User: A phenylalanine in a loop of anaphase-promoting complex subunit 10 sits beside a stretch of strands, and a 67-residue helical minibinder is modelled against that surface.

The target sequence is: MTTPNKTPPGADPKQLERTGTVREIGSQAVWSLSSCKPGFGVDQLRDDNLETYWQSDGSQPHLVNIQFRRKTTVKTLCIYADYKSDESYTPSKISVRVGNNFHNLQEIRQLELVEPSGWIHVPLTDNHKKPTRTFMIQIAVLANHQNGRDTHMRQIKIYTPVEESSIAPSKY

The starting binder is: QEEEEEEEEEEEEELEESEEAFMEMLEYLYRLAQETKNPERMQNILAQMRRAQQAFEEFMEEAREEQ

Modelled complex:
Amino acid sequence: MTTPNKTPPGADPKQLERTGTVREIGSQAVWSLSSCKPGFGVDQLRDDNLETYWQSDGSQPHLVNIQFRRKTTVKTLCIYADYKSDESYTPSKISVRVGNNFHNLQEIRQLELVEPSGWIHVPLTDNHKKPTRTFMIQIAVLANHQNGRDTHMRQIKIYTPVEESSIAPSKY
Amino acid sequence: QEEEEEEEEEEEEELEESEEAFMEMLEYLYRLAQETKNPERMQNILAQMRRAQQAFEEFMEEAREEQ
Repeated sequence: MTTPNKTPPGADPKQLERTGTVREIGSQAVWSLSSCKPGFGVDQLRDDNLETYWQSDGSQPHLVNIQFRRKTTVKTLCIYADYKSDESYTPSKISVRVGNNFHNLQEIRQLELVEPSGWIHVPLTDNHKKPTRTFMIQIAVLANHQNGRDTHMRQIKIYTPVEESSIAPSKY
Repeated sequence: QEEEEEEEEEEEEELEESEEAFMEMLEYLYRLAQETKNPERMQNILAQMRRAQQAFEEFMEEAREEQ
């Protein structure tokens, strides 16, 4: 029996939500895609339904652009990808960029996925493990398994730390 | 005070950056619309433009209410 080299799935992001330490904030952003097949777009990335998916319909790299209305603190990005279901549509190489606009993006993470089977947790923290403040997140699918051209993703969630006073009421 | 003026300048600068970001989103979507010959993809791009435009209008409404 050979040792598998597959990308292991991370925990369901609802476990993070249950800790009360993070909040999902994708609804505070304007989403756009470089391409999609009609009916397989942003709504399918955000509907909490792992049976639906975004399907690109264009040339690589395939882009998901997420723009907040104000500079926003972001800690973790969660992406759902499933090789068993999506085969050649499954991303194999992803670049995650942040910045103020389309011209000021810097890559903060690069992922190589080997037959992923679930949630992928992408830290958006800097080298000092502090969450990033940014106007924009861009997810770029640079390559797919089996040299596939178009890509699928089934969900994307974005988390900010919860720092409300109601969690730790001030004595001052 | 000069501290109050500096805070107002930083807030104006952030609003300008946000406005520029939304205008760039609209320009991005417009260019995608110009590149496609597929009517279904065009309709999808128009829907994305409407969502971006609505978000921009809501932002401007909030900015006016702060005045």

How does the binder sit there?

Advisor: Every structure and binding outcome here is a prediction rather than a measurement. That phenylalanine, the target's Phe102, meets Tyr28 on the binder's first helix. On the same helix, Met25 lies over the target's Val30, Ser32 and Gln67. From the second helix, Gln48 hydrogen-bonds to the backbone of target Leu33, and Arg51 pairs with target Asp43. Each candidate changes the binder and is compared with the parent sequence, the best design up to that point.

User: True or false: E24L would cost the binder some of its binding.

Advisor: False; it is predicted to gain binding. Glu24, on the first helix, rests against the target's Asn101. Leucine keeps that contact and adds target His103, while binder Glu14 gains a hydrogen bond to the backbone of target Lys71. A nonpolar side chain probably lies against this loop more easily than a charge that must shed water. E24L joins the parent sequence.

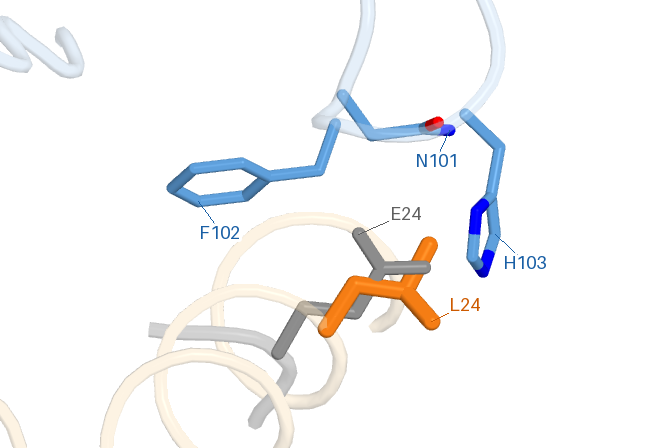
E24L beside target Asn101, Phe102 and His103, with the old side chain gray, the new one orange and the target's residues blue. Each close-up shows one of several predicted models, with close polar atoms joined by dashes; a bond that most other predictions lack is treated as absent in the text.

User: Is Q48Y likely to hurt the interaction?

Advisor: Yes, the predicted loss is large. Gln48 touches target Ser32 and bonds to the backbone of target Leu33. With tyrosine, the binder has no reliable placement. The rigid ring may be unable to replace the flexible amide at this strand. Gln48 stays.

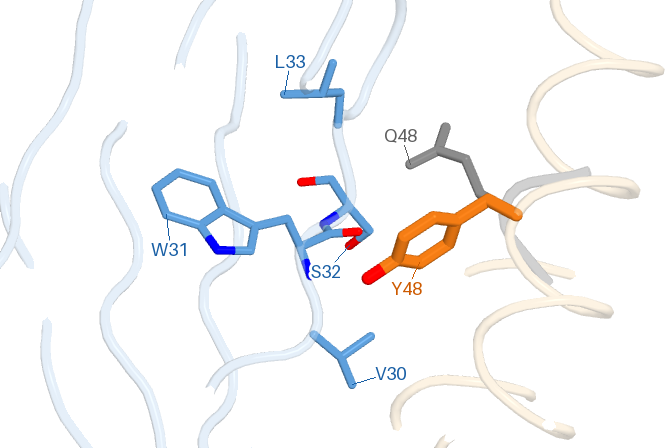
Q48Y laid onto the earlier design's pose, with target Val30, Trp31, Ser32 and Leu33.

User: Explain whether A55D gains or loses affinity compared with the parent sequence.

Advisor: Neither; predicted affinity is about the same. Ala55, on the second helix, grazes target Val30, whereas aspartate grazes target Arg69 without forming a salt bridge. Elsewhere, binder Glu17 gains a salt bridge to target Lys71 and binder Leu29 leaves target Ser32, among other shifts that may cancel out. The change is not kept.

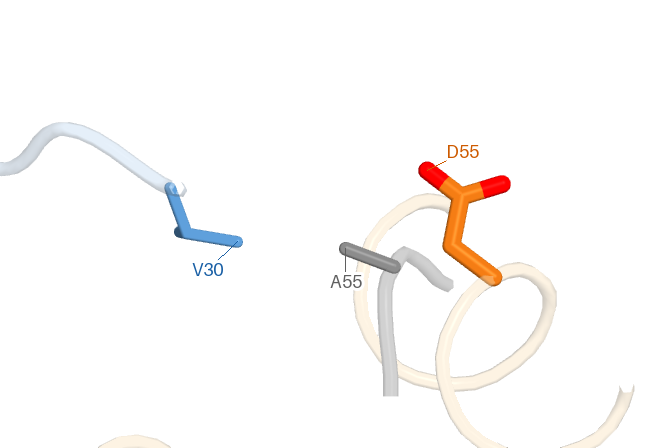
A55D near target Val30.

User: True or false: E17R with L24P would weaken binding.

Advisor: True, the model loses binding. Arg17 lies against target Phe135 as Glu17 does, and Pro24 keeps target Asn101 and His103 while adding Phe102. Binder Glu14 comes away from Phe135. Proline could strain the first helix, but the charge reversal may matter too. Neither is kept.

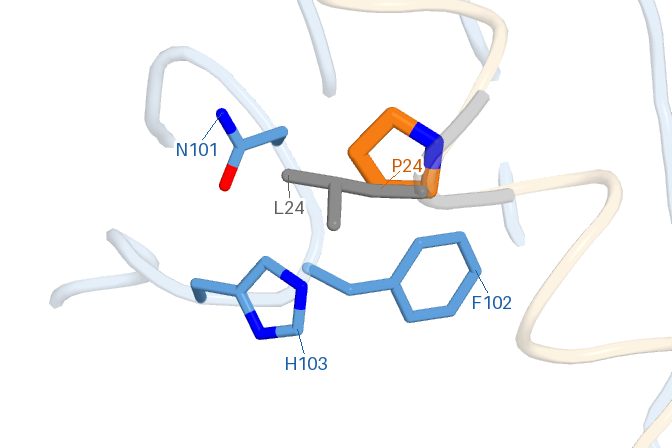
L24P beside target Asn101, Phe102 and His103.

User: Would A21G hurt the interaction?

Advisor: No, it is expected to help. Ala21 touches target Asn101 and makes a backbone hydrogen bond to target Gln67, while glycine only brushes both. Binder Met25, a turn along the helix, gains contact with target Ser32. Glycine usually destabilizes helices, but removing the methyl group may let this one settle better. A21G is carried forward.

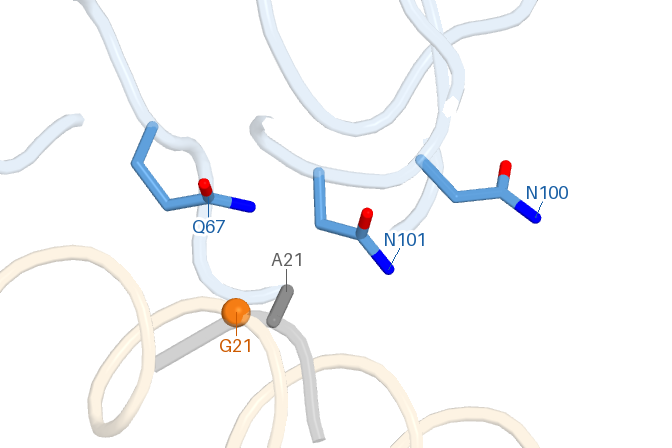
A21G near target Gln67, Asn100 and Asn101.

User: Does affinity rise or fall with L32F and R41I?

Advisor: It falls sharply in the prediction. Phe32 keeps leucine's contact with target Ser34 and reaches target Leu63. On the second helix, Ile41 still touches target Asp57 but lacks arginine's salt bridge and backbone hydrogen bond there. Binder Leu29 and Glu40 also lose contacts. Either the missing charge or the bulkier ring could be responsible, and both changes are dropped.

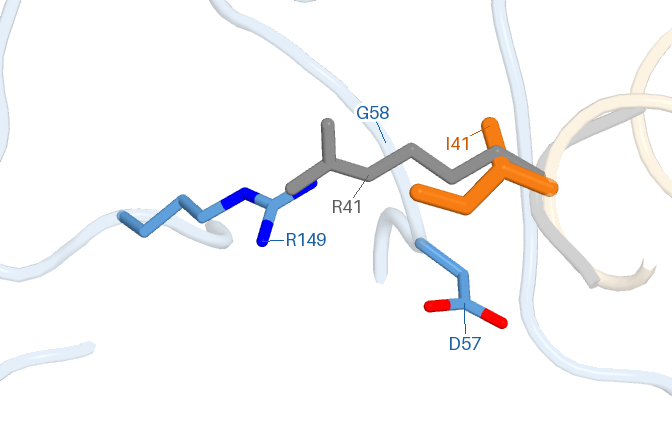
R41I near target Asp57, Gly58 and Arg149, with the old binder laid onto the new pose.

User: True or false: L29H would cost some binding.

Advisor: True, predicted binding drops. Leu29, on the first helix, rests on target Ser32. Histidine instead bonds to the backbone of target Leu33. That bond may not repay the cost of burying a polar ring where leucine fits. Leu29 stays.

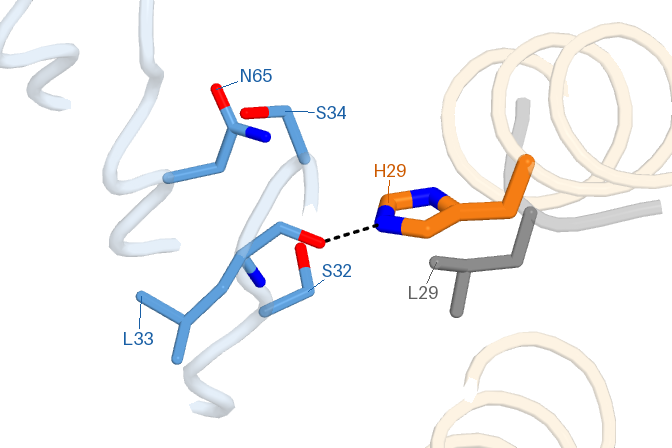
L29H beside target Ser32, Leu33, Ser34 and Asn65.

User: Is E20I likely to harm the interaction?

Advisor: No, the modelled interaction stays about the same. Glutamate and isoleucine both only skim target Asn101, so there seems to be little surface here for a hydrophobic group to cover. The parent sequence stands.

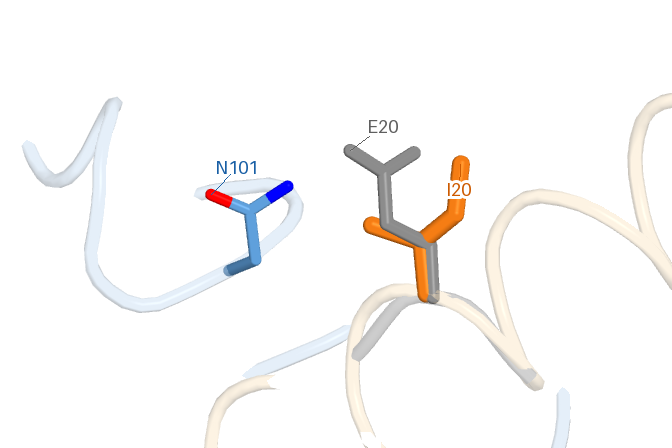
E20I near target Asn101.

User: Explain what N44I with Q48I does to affinity.

Advisor: Predicted affinity drops steeply. Asn44 and Gln48, a turn apart on the second helix, bond to the backbone of target Cys36 and Leu33 respectively. Isoleucine side chains cannot make those bonds, and the candidate finds no dependable pose. The pair is dropped, with each change's share unknown.

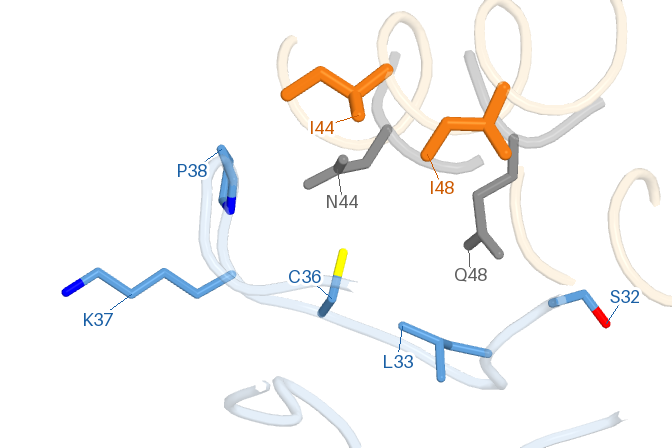
N44I and Q48I with target Ser32, Leu33, Cys36, Lys37 and Pro38.

User: True or false: E11V would weaken binding.

Advisor: False; binding is retained in the model. Neither glutamate nor valine at this early position on the first helix makes lasting contact with the target. Binder Glu14 picks up target Arg70, to no clear benefit. The change is not kept.

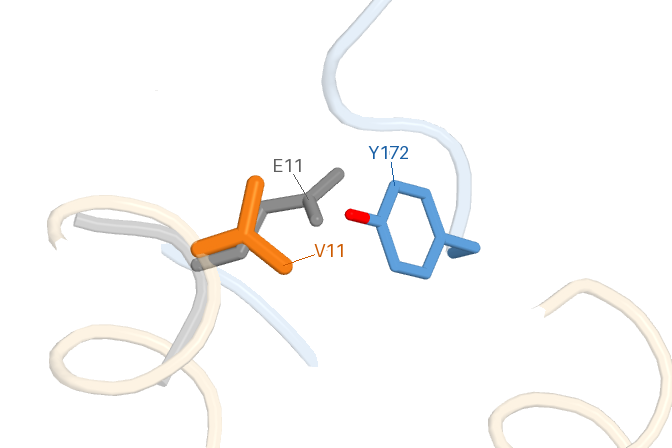
E11V, with target Tyr172 drawn.

User: Would N44H hurt the interaction?

Advisor: No, it is predicted to stay much the same. Histidine trades asparagine's bond to the backbone of target Cys36 for contact with target Pro38. Binder Gln48 gains target Ser32, and binder Arg51 loses its salt bridge to target Asp43. Those lost polar links therefore look replaceable. Asn44 stays.

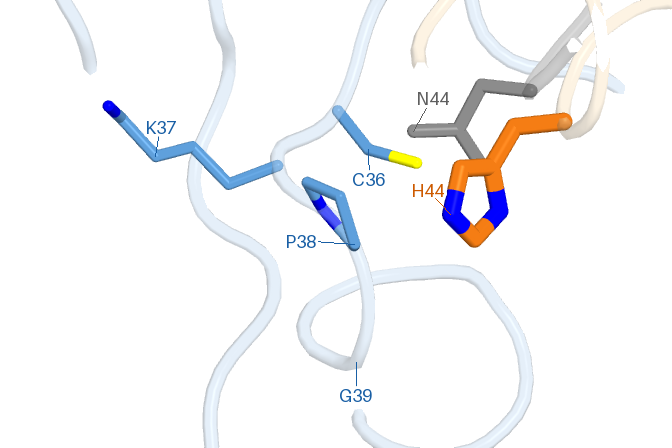
N44H beside target Cys36, Lys37, Pro38 and Gly39.

User: Does E20K with F22Y gain or lose affinity?

Advisor: It gains predicted affinity. Lys20 only skims target Asn101, like the glutamate it replaces. Phe22, on the first helix, has no lasting target contact, but Tyr22 lies against target Val30 and Arg69. Binder Ala55 also settles on Val30, and binder Glu62 forms a salt bridge with Arg69 as binder Phe59 withdraws from it. Tyrosine's hydroxyl may suit this partly polar patch, though the gain belongs to the pair. Both join the parent sequence.

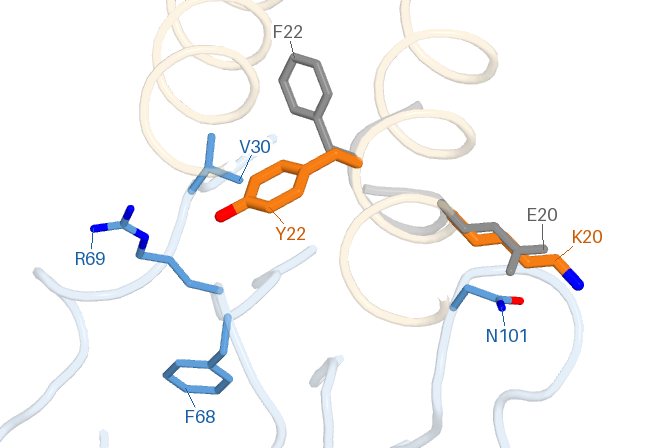
F22Y and E20K with target Val30, Phe68, Arg69 and Asn101.

User: True or false: L32H with E66W would cost binding.

Advisor: True, and the computed loss is large. His32 replaces leucine's packing against target Ser34 with a bond to its backbone. Near the end of the second helix, Glu66 grazes target Arg70, while tryptophan finds no stable partner. Binder Met25 loses target Ser32 and Asn65, suggesting a disturbed interface centre, although either change could cause it. Neither is kept.

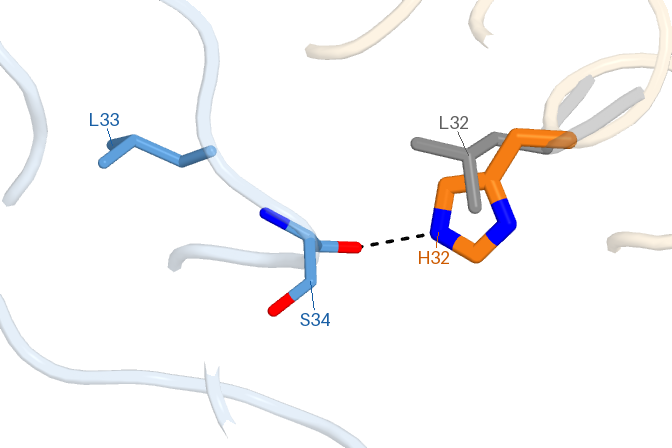
L32H beside target Leu33 and Ser34.

User: Is L29H likely to hurt on the current parent sequence?

Advisor: Yes, the predicted loss is severe this time. Histidine now hydrogen-bonds to target Ser32, where leucine simply packs. Binder Tyr22 loses target Arg69, and binder Met25 loses target Val30. Again, a polar bond seems a poor exchange for leucine's fit, so Leu29 stays.

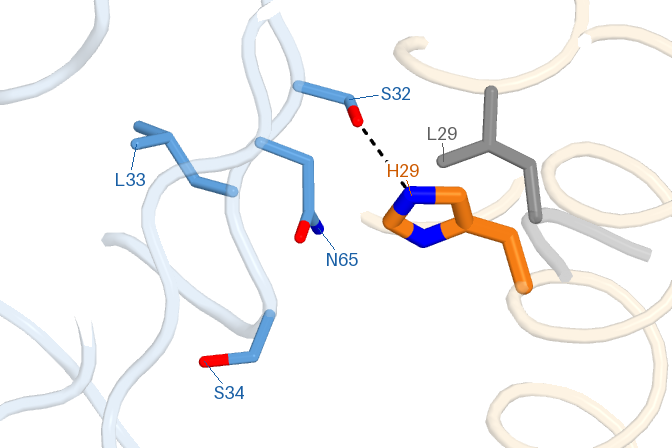
L29H with target Ser32, Leu33, Ser34 and Asn65.

User: Explain whether Y22F with Y28M gains or loses affinity.

Advisor: It loses a great deal of predicted affinity. Phe22 keeps target Val30 but lets go of Arg69. Met28 still touches target Phe102, though without tyrosine's flat aromatic face. Binder Glu17 loses its bond to target Asn100, and binder Ala55 leaves Val30. Both tyrosines stay, since either could matter.

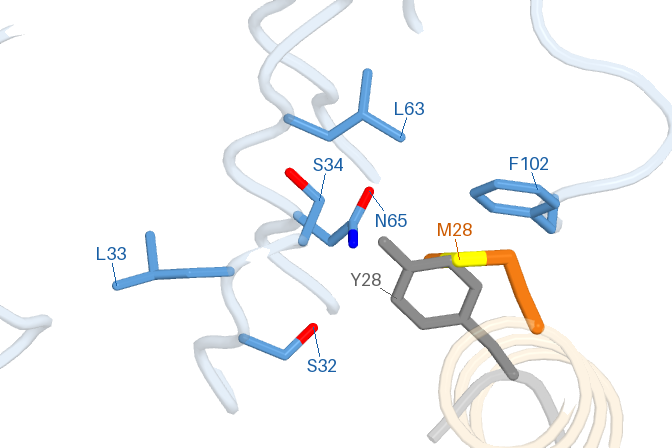
Y28M with target Ser32, Leu33, Ser34, Leu63, Asn65 and Phe102.

User: True or false: S18G with F59G would weaken binding.

Advisor: True, binding is expected to weaken. Ser18, on the first helix, bonds to the backbone of target Arg69, whereas glycine only brushes that area. On the second helix, Phe59 and Gly59 both just graze Arg69. Binder Tyr22 loses Arg69 as binder Phe56 and Met60 move against it. The missing hydroxyl or looser helices could explain the result. Neither change is kept.

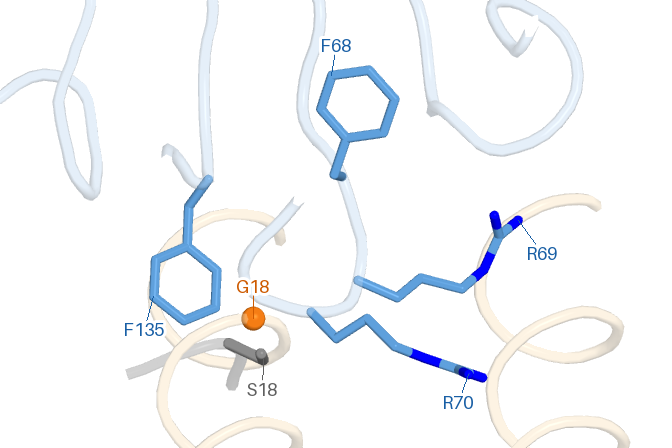
S18G near target Phe68, Arg69, Arg70 and Phe135.

User: Would E40N harm the interaction?

Advisor: No, the prediction hardly moves. Glu40, on the second helix, rests against target Pro38, and the shorter asparagine only just reaches it. That contact appears to contribute little. The parent sequence stands.

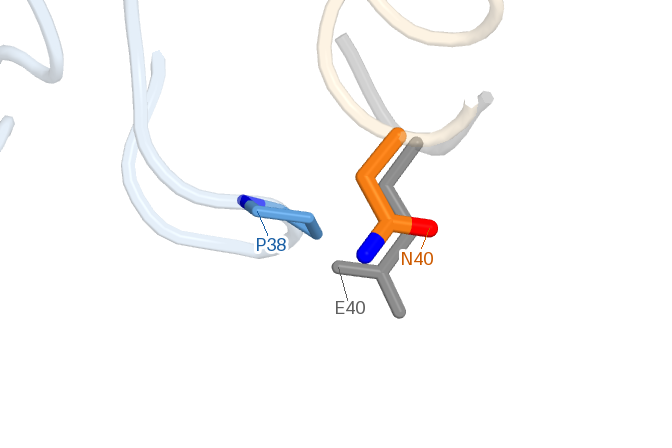
E40N beside target Pro38.

User: Does Q48P with F59Y gain or lose affinity?

Advisor: It loses heavily in the model. Pro48 touches target Ser32 but lacks glutamine's bond to the backbone of target Leu33, and may bend the helix. Tyr59 makes fuller contact than phenylalanine, meeting target Arg69 and Arg70. The binder's Met25, Arg51 and Ala55 all lose contacts. Losing Gln48 is a plausible cause, though not isolated here. The pair is dropped.

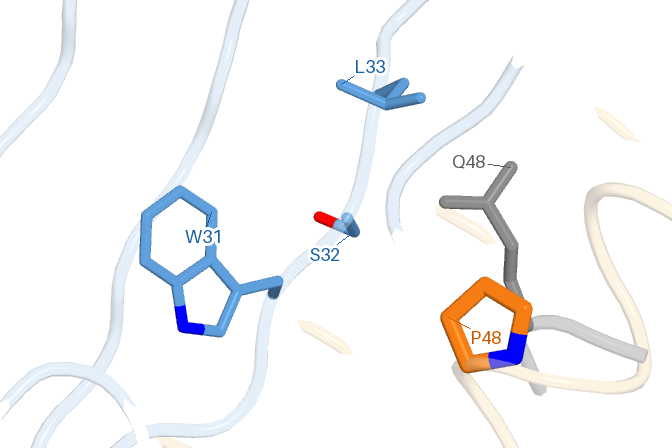
Q48P beside target Trp31, Ser32 and Leu33.

User: True or false: L29Y with Q48Y would cost binding.

Advisor: True, predicted binding falls a long way. Tyr29 goes beyond leucine's contact with target Ser32, bonding to Ser32 and Asn65 and touching Leu33 and Ser34. Tyr48 gives up glutamine's bond to the Leu33 backbone and lies against target Leu33, Cys36 and Val42. Meanwhile, binder Met25 loses target Val30, Ser32 and Asn65. The rings may gain their contacts by crowding it out. Neither is kept.

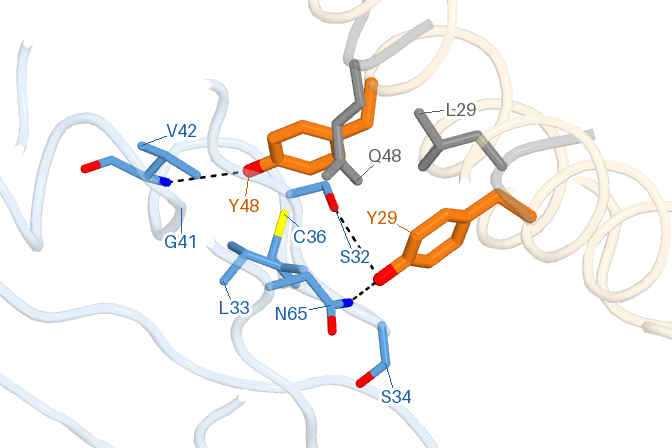
Q48Y and L29Y with target Ser32, Leu33, Ser34, Cys36, Gly41, Val42 and Asn65.

User: Which design comes out best overall?

Advisor: The one carrying E20K, A21G, F22Y and E24L. It has a confidently modelled interface and is predicted to bind far better than the start.

Its sequence is: QEEEEEEEEEEEEELEESEKGYMLMLEYLYRLAQETKNPERMQNILAQMRRAQQAFEEFMEEAREEQ

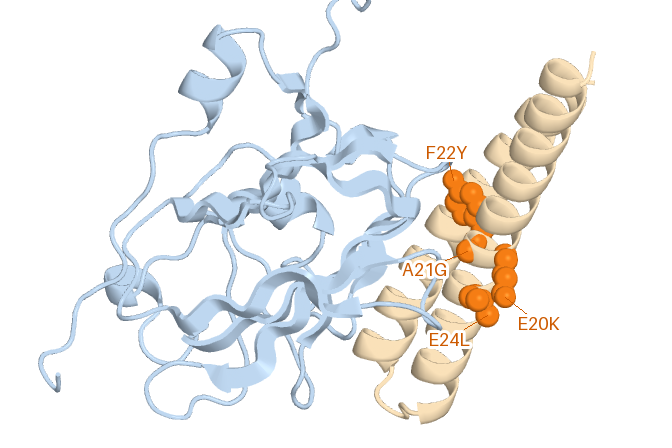
The whole final complex, with the target pale blue, the binder pale orange and the side chains that differ from the start as orange spheres.

User: What does this target want from a binder?

Advisor: The predictions favor a closely fitted first helix. Binder Met25 spans the target's Val30, Ser32, Asn65, Gln67 and Phe102, with leucine at binder position 29 on Ser32, glycine at 21 leaving room, and leucine at 24 against Asn101 and His103. They also support tyrosine at binder position 22 by Val30 and Arg69, tyrosine at 28 on Phe102, and leucine at 32 on Ser34, though those positions change only in paired candidates.

Among polar contacts, they favor binder Gln48 bonding to the backbone of target Leu33, since every candidate replacing it fares far worse. With less certainty, they favor keeping binder Ser18 at the backbone of target Arg69 and binder Arg41 against target Asp57. Binder positions 11, 20, 40, 44 and 55 tolerate the single changes tried.

The predictions argue against histidine at 29, tyrosine at 48 and, more tentatively, proline within either helix. They also discourage adding contacts at the expense of Met25's fit across the target's strands.